Editing a nanobody against a Sphingomonas helix-turn-helix protein

The surface that this nanobody covers on its target, the helix-turn-helix domain protein of Sphingomonas mucosissima, is mostly helical, with a few loop residues and a mix of nonpolar and polar side chains. Nothing here comes from a binding experiment: structures and outcomes alike are computed.

Target sequence: MTSDNITEPAQRRYLDEAELAERLGLSVKFLRKQRHLQLPPAYARFGRRIRYPVSEIERFEASALQPLADQSPSARRKDS

Starting nanobody: QVQLVESGGGLVQAGGSLRLSCAASGRTSSSLLRGWFRQAPGKERDIVAAIFRRTDYIYYADSVKGRFTISRDNAKNTVYLQMNSLKPEDTAVYYCNARFASILGGGLLVSWGQGTQVTVSS

A model of the two together, with the target as the first chain:
């Protein structure tokens, strides 16, 4: 590999905890709980700092689109 | 707990339009996304469209792209599904859902509405 830098577009590669909370509309407390329980989104640790790769954030968002792909509550309201 | 109420279903001729609404109430934590699913008789519930609360990311199933538009009004906690150029195969019970943060544990929870019937006659 040459020493040339591969320049990424202006797209961000990582978000910190506060930035991700703002993006998701969820609390920093939620994110900390997810990390404590080893739940998505995956994160990287740079020293004492937590960083979330954008790819893992997008994976988390995509997984939420199909929360019950195998089993869903039935629409069987047999009230009539 | 989050309660969801759908409205706007009905009977319409092929080529017609309907607008579904999904109002949320009673929620104790922030939601991540809202979605529309549908279930035709004898079939599984399939995703139709979804929208995140804070971003412009919108998902559409291939079968509805260009015909359906999902939108949100965050101030009213309401999500809409504008359905144009309706076809008989769009006939189904339409459900909205919400994915939201658990108050007590980790993970996301889901709530479903009771559903609204959409019938498209040929």

Residues are numbered sequentially along each chain, not by an antibody scheme. Every edit is to the binder, whose three variable loops are CDR1, CDR2 and CDR3. Each mutant is compared with the parent sequence, the best design so far, which begins as the starting nanobody.

1. Problem: What does Y57I+V110F do? Y57 in CDR2 has no steady target contact, and V110 in CDR3 grazes target P67. Solution: The mutant is predicted to bind worse and is dropped. It has no reliable placement on the target, so new contacts cannot be read. Phenylalanine may be too bulky beside the proline, or the lost tyrosine may support its own loop.

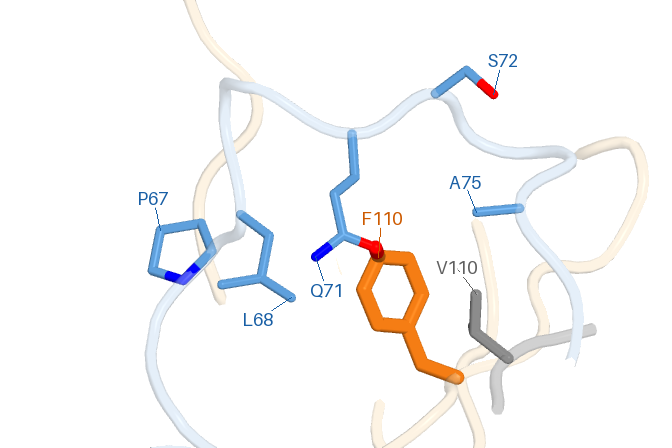
V110F near target P67 and L68, with the old side chain gray, the new one orange and target residues blue. These views use one predicted model apiece and draw its polar contacts as dashes; the discussion ignores those that don't recur across predictions.

2. Problem: L33 in CDR1 packs against target A64, and F52 in CDR2 against target E61 and L65. How does L33V+F52Q fare? Solution: It comes out behind in the prediction, with an uncertain binding mode, and the parent sequence stays. A shorter side chain and a polar amide probably cover this largely nonpolar stretch of helix less well.

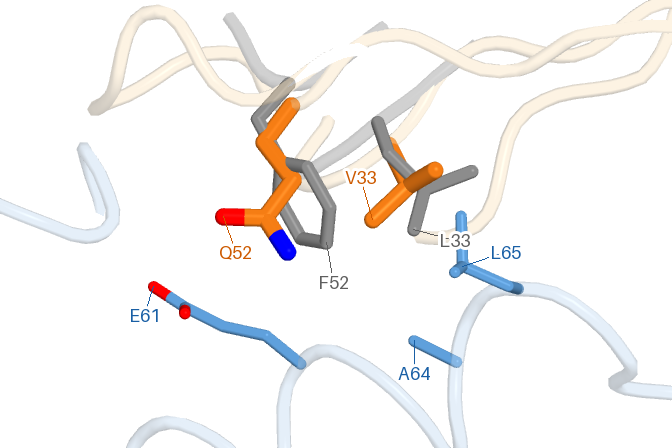
L33V+F52Q, overlaid on the parent's pose, with target E61, A64 and L65.

3. Problem: Can L33I+V110I alter the outcome, where L33 meets target A64 and V110 brushes target P67? Solution: The pair is predicted to be deleterious and is discarded. No dependable complex emerges. Both positions stay nonpolar, so shape may matter: isoleucine branches closer to the backbone than leucine and is longer than valine.

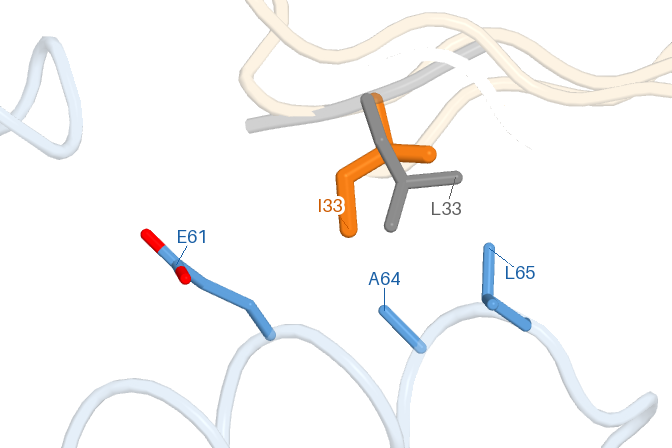
L33I beside target E61, A64 and L65.

4. Problem: F52 lies against target E61 and L65, while R99 in CDR3 hydrogen-bonds to the backbone of target A64. What follows from F52Y+R99W? Solution: Weaker binding is predicted, the pose is unsettled, and neither edit is kept. Rigid tryptophan is unlikely to reproduce arginine's reach to the backbone, and tyrosine's hydroxyl may lack a partner.

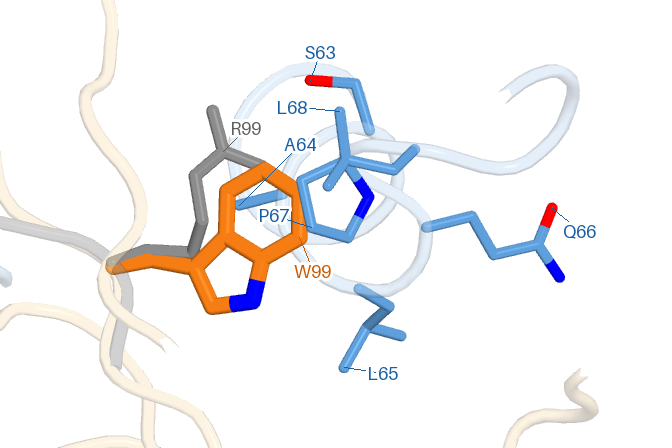
R99W, overlaid on the parent's pose, near target S63, A64 and P67.

5. Problem: What about L33E+L108F? L33 touches target A64, and L108 in CDR3 rests on target F30 and F60. Solution: The prediction puts this mutant behind the parent sequence, which stands. Its placement is doubtful. Glutamate brings a negative charge to a nonpolar contact near target E61, and a ring at 108 may not fit where leucine does.

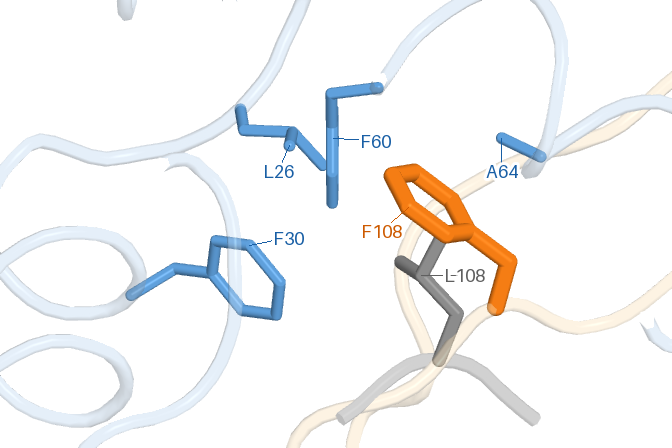
L108F with target L26, F30 and F60.

6. Problem: L32 in CDR1 packs against target L24, and V110 skims target P67. What is the effect of L32D+V110T? Solution: The edits are predicted to be deleterious and are left behind. The model finds no convincing pose. Burying aspartate against leucine would cost its contact with water, and threonine adds further polarity beside the proline.

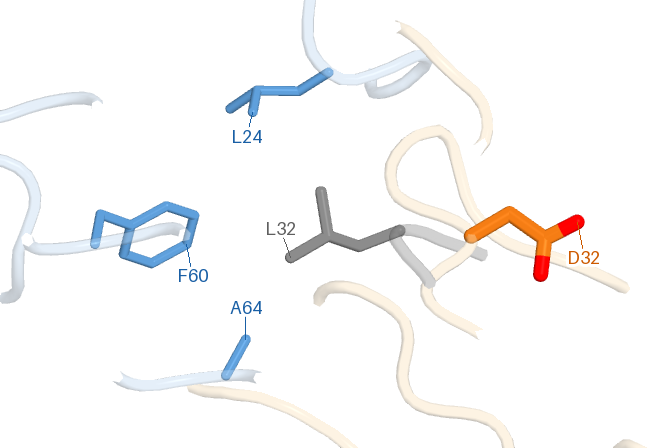
L32D, overlaid on the parent's pose, near target L24, F60 and A64.

7. Problem: How does R99L+A101L compare? In CDR3, R99 bonds to the backbone of target A64, and A101 sits against target F30. Solution: This mutant is predicted to bind more weakly, without a trustworthy pose, and is set aside. Leucine's side chain cannot donate a hydrogen bond at 99, and it may crowd the space that alanine occupies at 101.

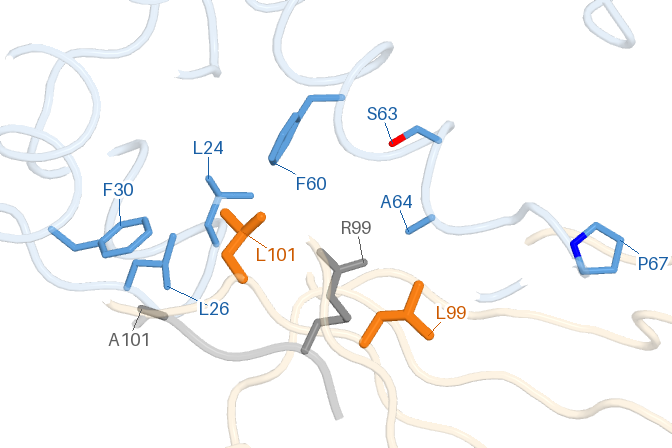
R99L+A101L among target F30, F60, A64 and P67.

8. Problem: L33 contacts target A64, while G106 in CDR3 lightly touches target K33, Q34, L37 and L39. What does L33F+G106P bring? Solution: The pair is predicted to be neutral, so the parent sequence remains. Binder F33 packs against target A64 and L65, and P106 against target L37 and L39; framework F37 also reaches target L65. Both rings seem to be accommodated, but the contacts do not explain why extra packing yields no gain.

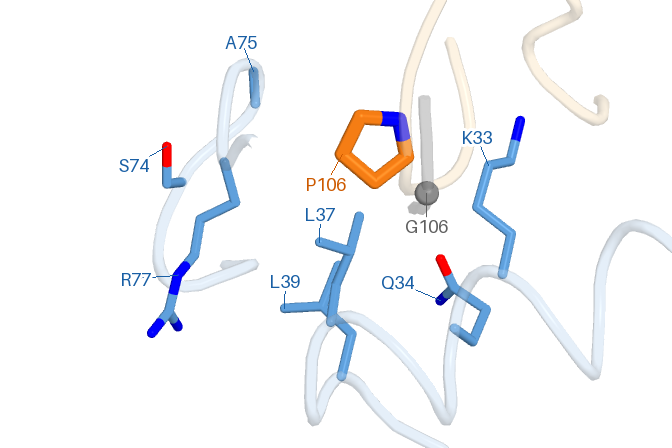
G106P beside target K33, Q34, L37 and L39.

9. Problem: What happens with R53S+R54S in CDR2? R53 lies against target G25 and hydrogen-bonds to its backbone, and R54 leans on target R23. Solution: Predicted binding is about the same, and the edits are not adopted. S53 only grazes target L24 and G25, but S54 hydrogen-bonds to the backbone of target E22 and G25. The new bonds at this helix end plausibly make up for the lost one.

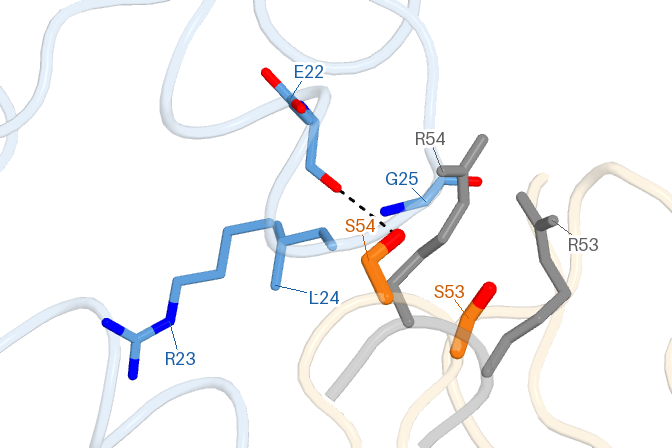
R53S+R54S with target E22, R23, L24 and G25.

10. Problem: With L33 on target A64 and L108 on target F30 and F60, how does L33I+L108Y perform? Solution: It is predicted to bind worse, and the parent sequence holds. The complex is poorly defined. Tyrosine brings bulk and a hydroxyl to a nonpolar patch, though L33I, shared with mutant 3, could also be responsible.

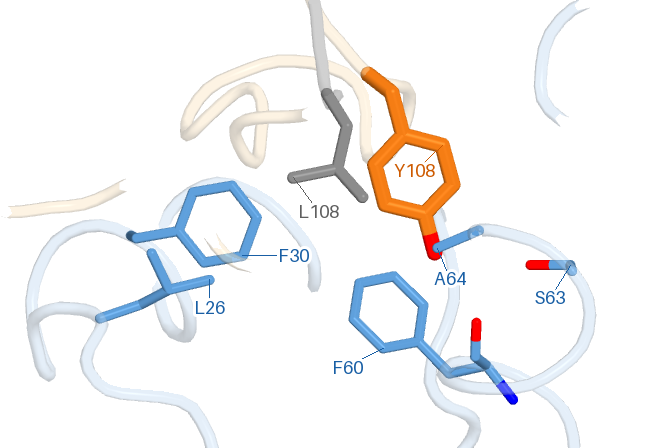
L108Y, overlaid on the parent's pose, near target L26, F30 and F60.

11. Problem: Y59 in CDR2 packs against target L65, and L108 against target F30 and F60. What does Y59I+L108I change? Solution: The mutant comes out behind in the prediction and is not retained. It has no clear binding mode. Isoleucine may lack tyrosine's reach at 59, or branch in the wrong place for the aromatic patch at 108.

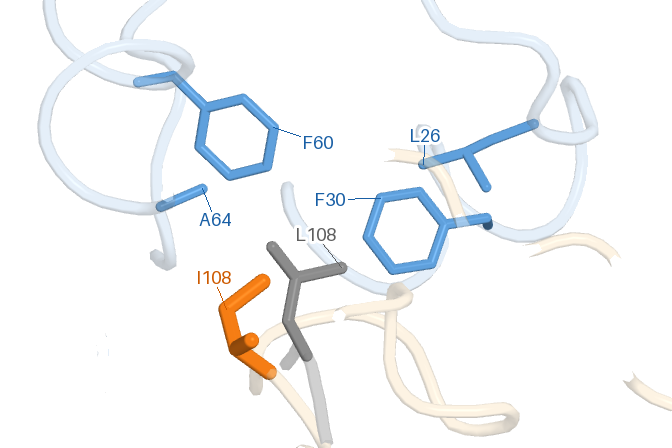
L108I, overlaid on the parent's pose, near target L26, F30 and F60.

12. Problem: What comes of Y57A+G106S? Y57 has no lasting target contact, and G106 skims target K33, Q34, L37 and L39. Solution: The prediction is deleterious, the placement unreliable, and the parent sequence unchanged. The old contacts explain little. Both mutants lacking Y57 fall behind, hinting at a supporting role, but each carries another edit.

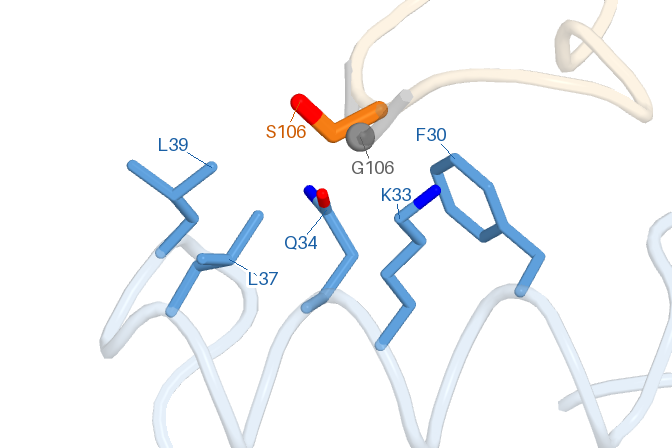
G106S among target K33, Q34, L37 and L39.

13. Problem: A101 touches target F30, and L108 touches both F30 and F60. How does A101G+L108G do? Solution: It is predicted to bind more weakly and is rejected, with no settled pose. Glycine removes both side chains, which probably leaves the target's rings uncovered and makes CDR3 more flexible.

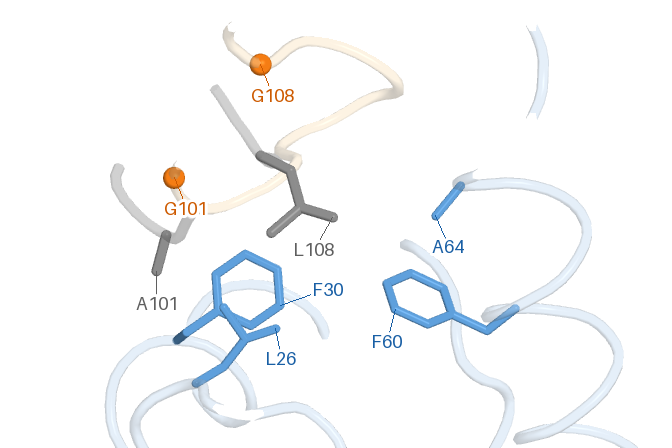
A101G+L108G facing target L26, F30 and F60.

14. Problem: Where does R54S+Y59M land, given that R54 packs against target R23 and Y59 against target L65? Solution: It lands behind in the prediction, with an uncertain pose, and goes no further. R54S is tolerated in mutant 9, so suspicion falls on replacing the flat ring at 59 with flexible methionine. However, R54S may be tolerated only alongside R53S.

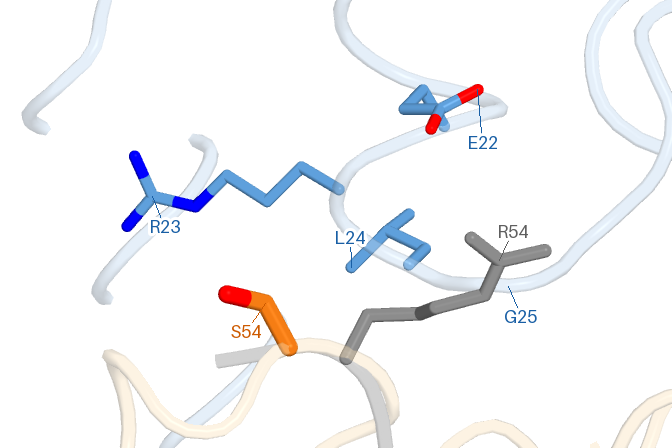
R54S beside target E22, R23, L24 and G25.

15. Problem: T55 in CDR2 makes no consistent target contact, and G105 in CDR3 just reaches target K33. What does T55A+G105N do? Solution: Worse binding is predicted, so the parent sequence stays. No credible complex is found, and such sparse contacts do not explain the loss. The loop may need a backbone shape that glycine adopts most easily.

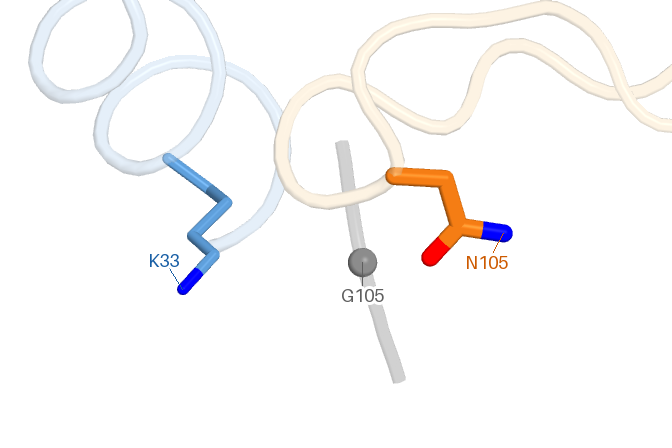
G105N, overlaid on the parent's pose, near target K33.

16. Problem: How does CDR1 respond to L32A+L33P, where the two leucines meet target L24 and A64 respectively? Solution: The mutant is predicted to bind worse and is abandoned. Its position on the target is unresolved. Alanine likely falls short of target L24, while proline restricts the backbone and removes an amide hydrogen.

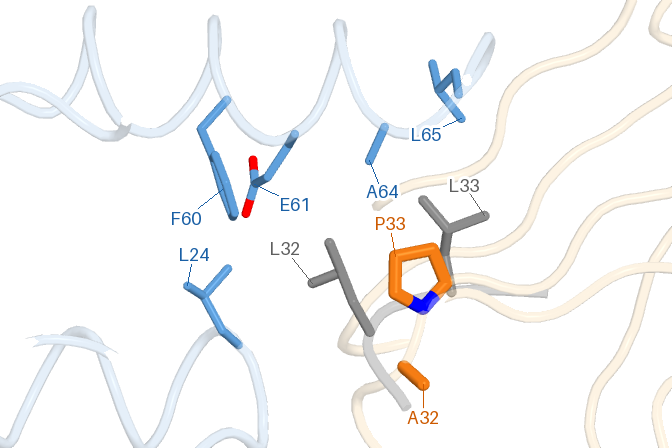
L32A+L33P, overlaid on the parent's pose, near target L24, F60 and A64.

17. Problem: S31 in CDR1 brushes target L24, G25 and L26, and G106 brushes target K33, Q34, L37 and L39. What is the result of S31W+G106L? Solution: The edits are predicted to be deleterious and are not kept. The binding mode is unclear. Tryptophan may be too large at 31, or leucine may protrude at 106 where compact proline fits.

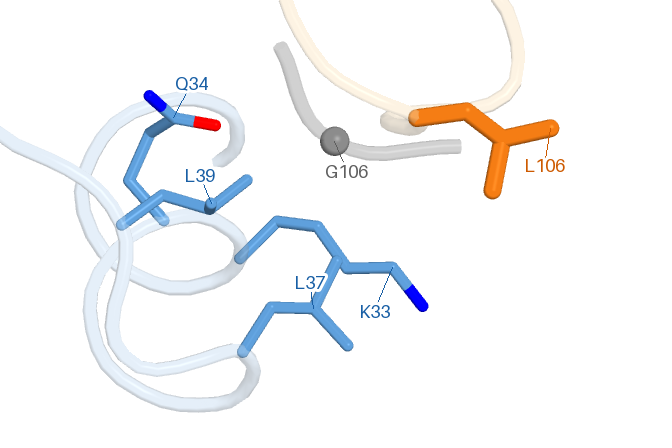
G106L, overlaid on the parent's pose, near target K33, Q34, L37 and L39.

18. Problem: What does S31I+L32M do? S31 lightly touches target L24, G25 and L26, and L32 packs against target L24. Solution: The mutant is predicted to bind far more tightly and becomes the parent sequence. M32 packs against target L24, L26, F60 and E61, while I31 only grazes target G25, and binder R54 loses its contact with target R23. Flexible methionine may bridge the nonpolar residues of two target segments, or isoleucine may reshape CDR1 to seat its neighbor; this mutant cannot separate the two.

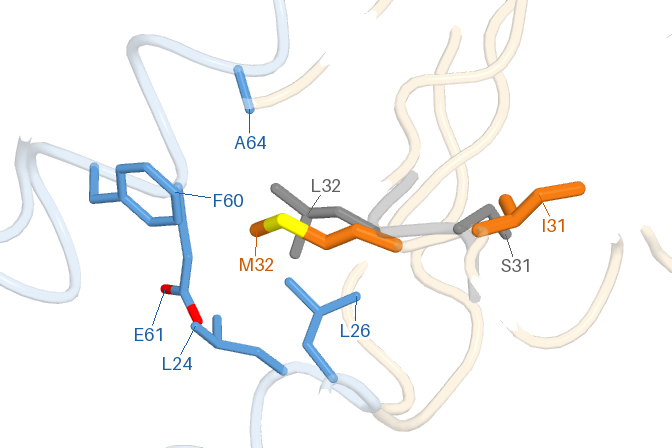
S31I+L32M with target L24, L26, F60 and E61.

19. Problem: M32 lies against target L24, L26, F60 and E61, and L109 in CDR3 has no steady target contact. How does M32L+L109A fare? Solution: The pair is predicted to be beneficial, and both edits are carried forward. L32 keeps target L24, L26 and F60 but not E61, and A109 likewise makes no steady contact. The broader packing therefore does not require methionine, which suggests that I31 helps position the loop. The contacts do not explain this further gain, which could come from either edit.

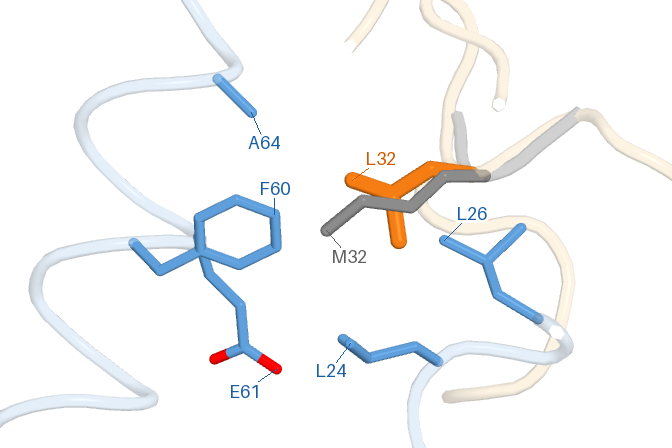
M32L beside target L24, L26, F60 and E61.

The best design overall is mutant 19, which differs from the start only by S31I+L109A. It is predicted to bind far better than the starting nanobody, and its modelled interface is confident.

Final sequence: QVQLVESGGGLVQAGGSLRLSCAASGRTSSILLRGWFRQAPGKERDIVAAIFRRTDYIYYADSVKGRFTISRDNAKNTVYLQMNSLKPEDTAVYYCNARFASILGGGLAVSWGQGTQVTVSS

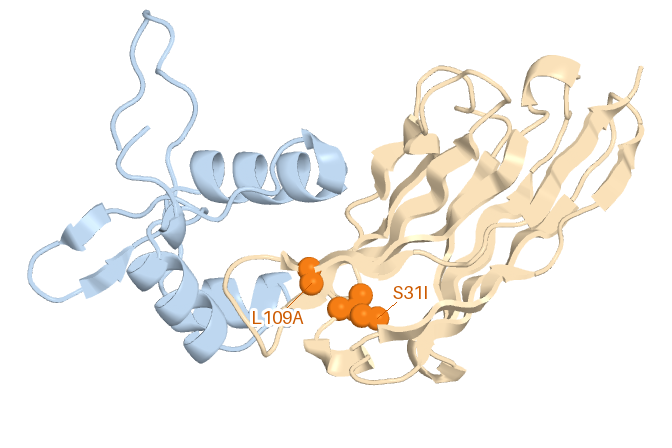
The whole final complex, with the target pale blue, the binder pale orange and the side chains that differ from the start as orange spheres.

What does this target want from a binder? The predictions favor nonpolar cover for target L24, L26, F30 and F60, supplied by binder L32, A101 and L108. Leucine or methionine suits 32 when isoleucine sits at 31, small alanine suits 101, and leucine suits 108. Along the target stretch from E61 to P67, they favor leucine at 33, where phenylalanine is also tolerated, and aromatic rings at 52 and 59. Framework I47 adds packing on target L65, and binder F37, V110 and W112 surround target P67.

The favored polar contacts mostly engage the target's backbone: binder R99 bonds to A64, and R53 to G25, though serines at 53 and 54 can stand in. The backbones of binder G105 and G107 bond to target K33 and Q34.

The predictions disfavor mutants with acidic or shortened side chains at 32 or 33, isoleucine at 33, tryptophan at 31, or replacements for the residues tried at 52, 57, 59, 99, 101, 105, 108 and 110. Because all edits come in pairs, these are cautions about combinations and do not establish the effect of any single residue.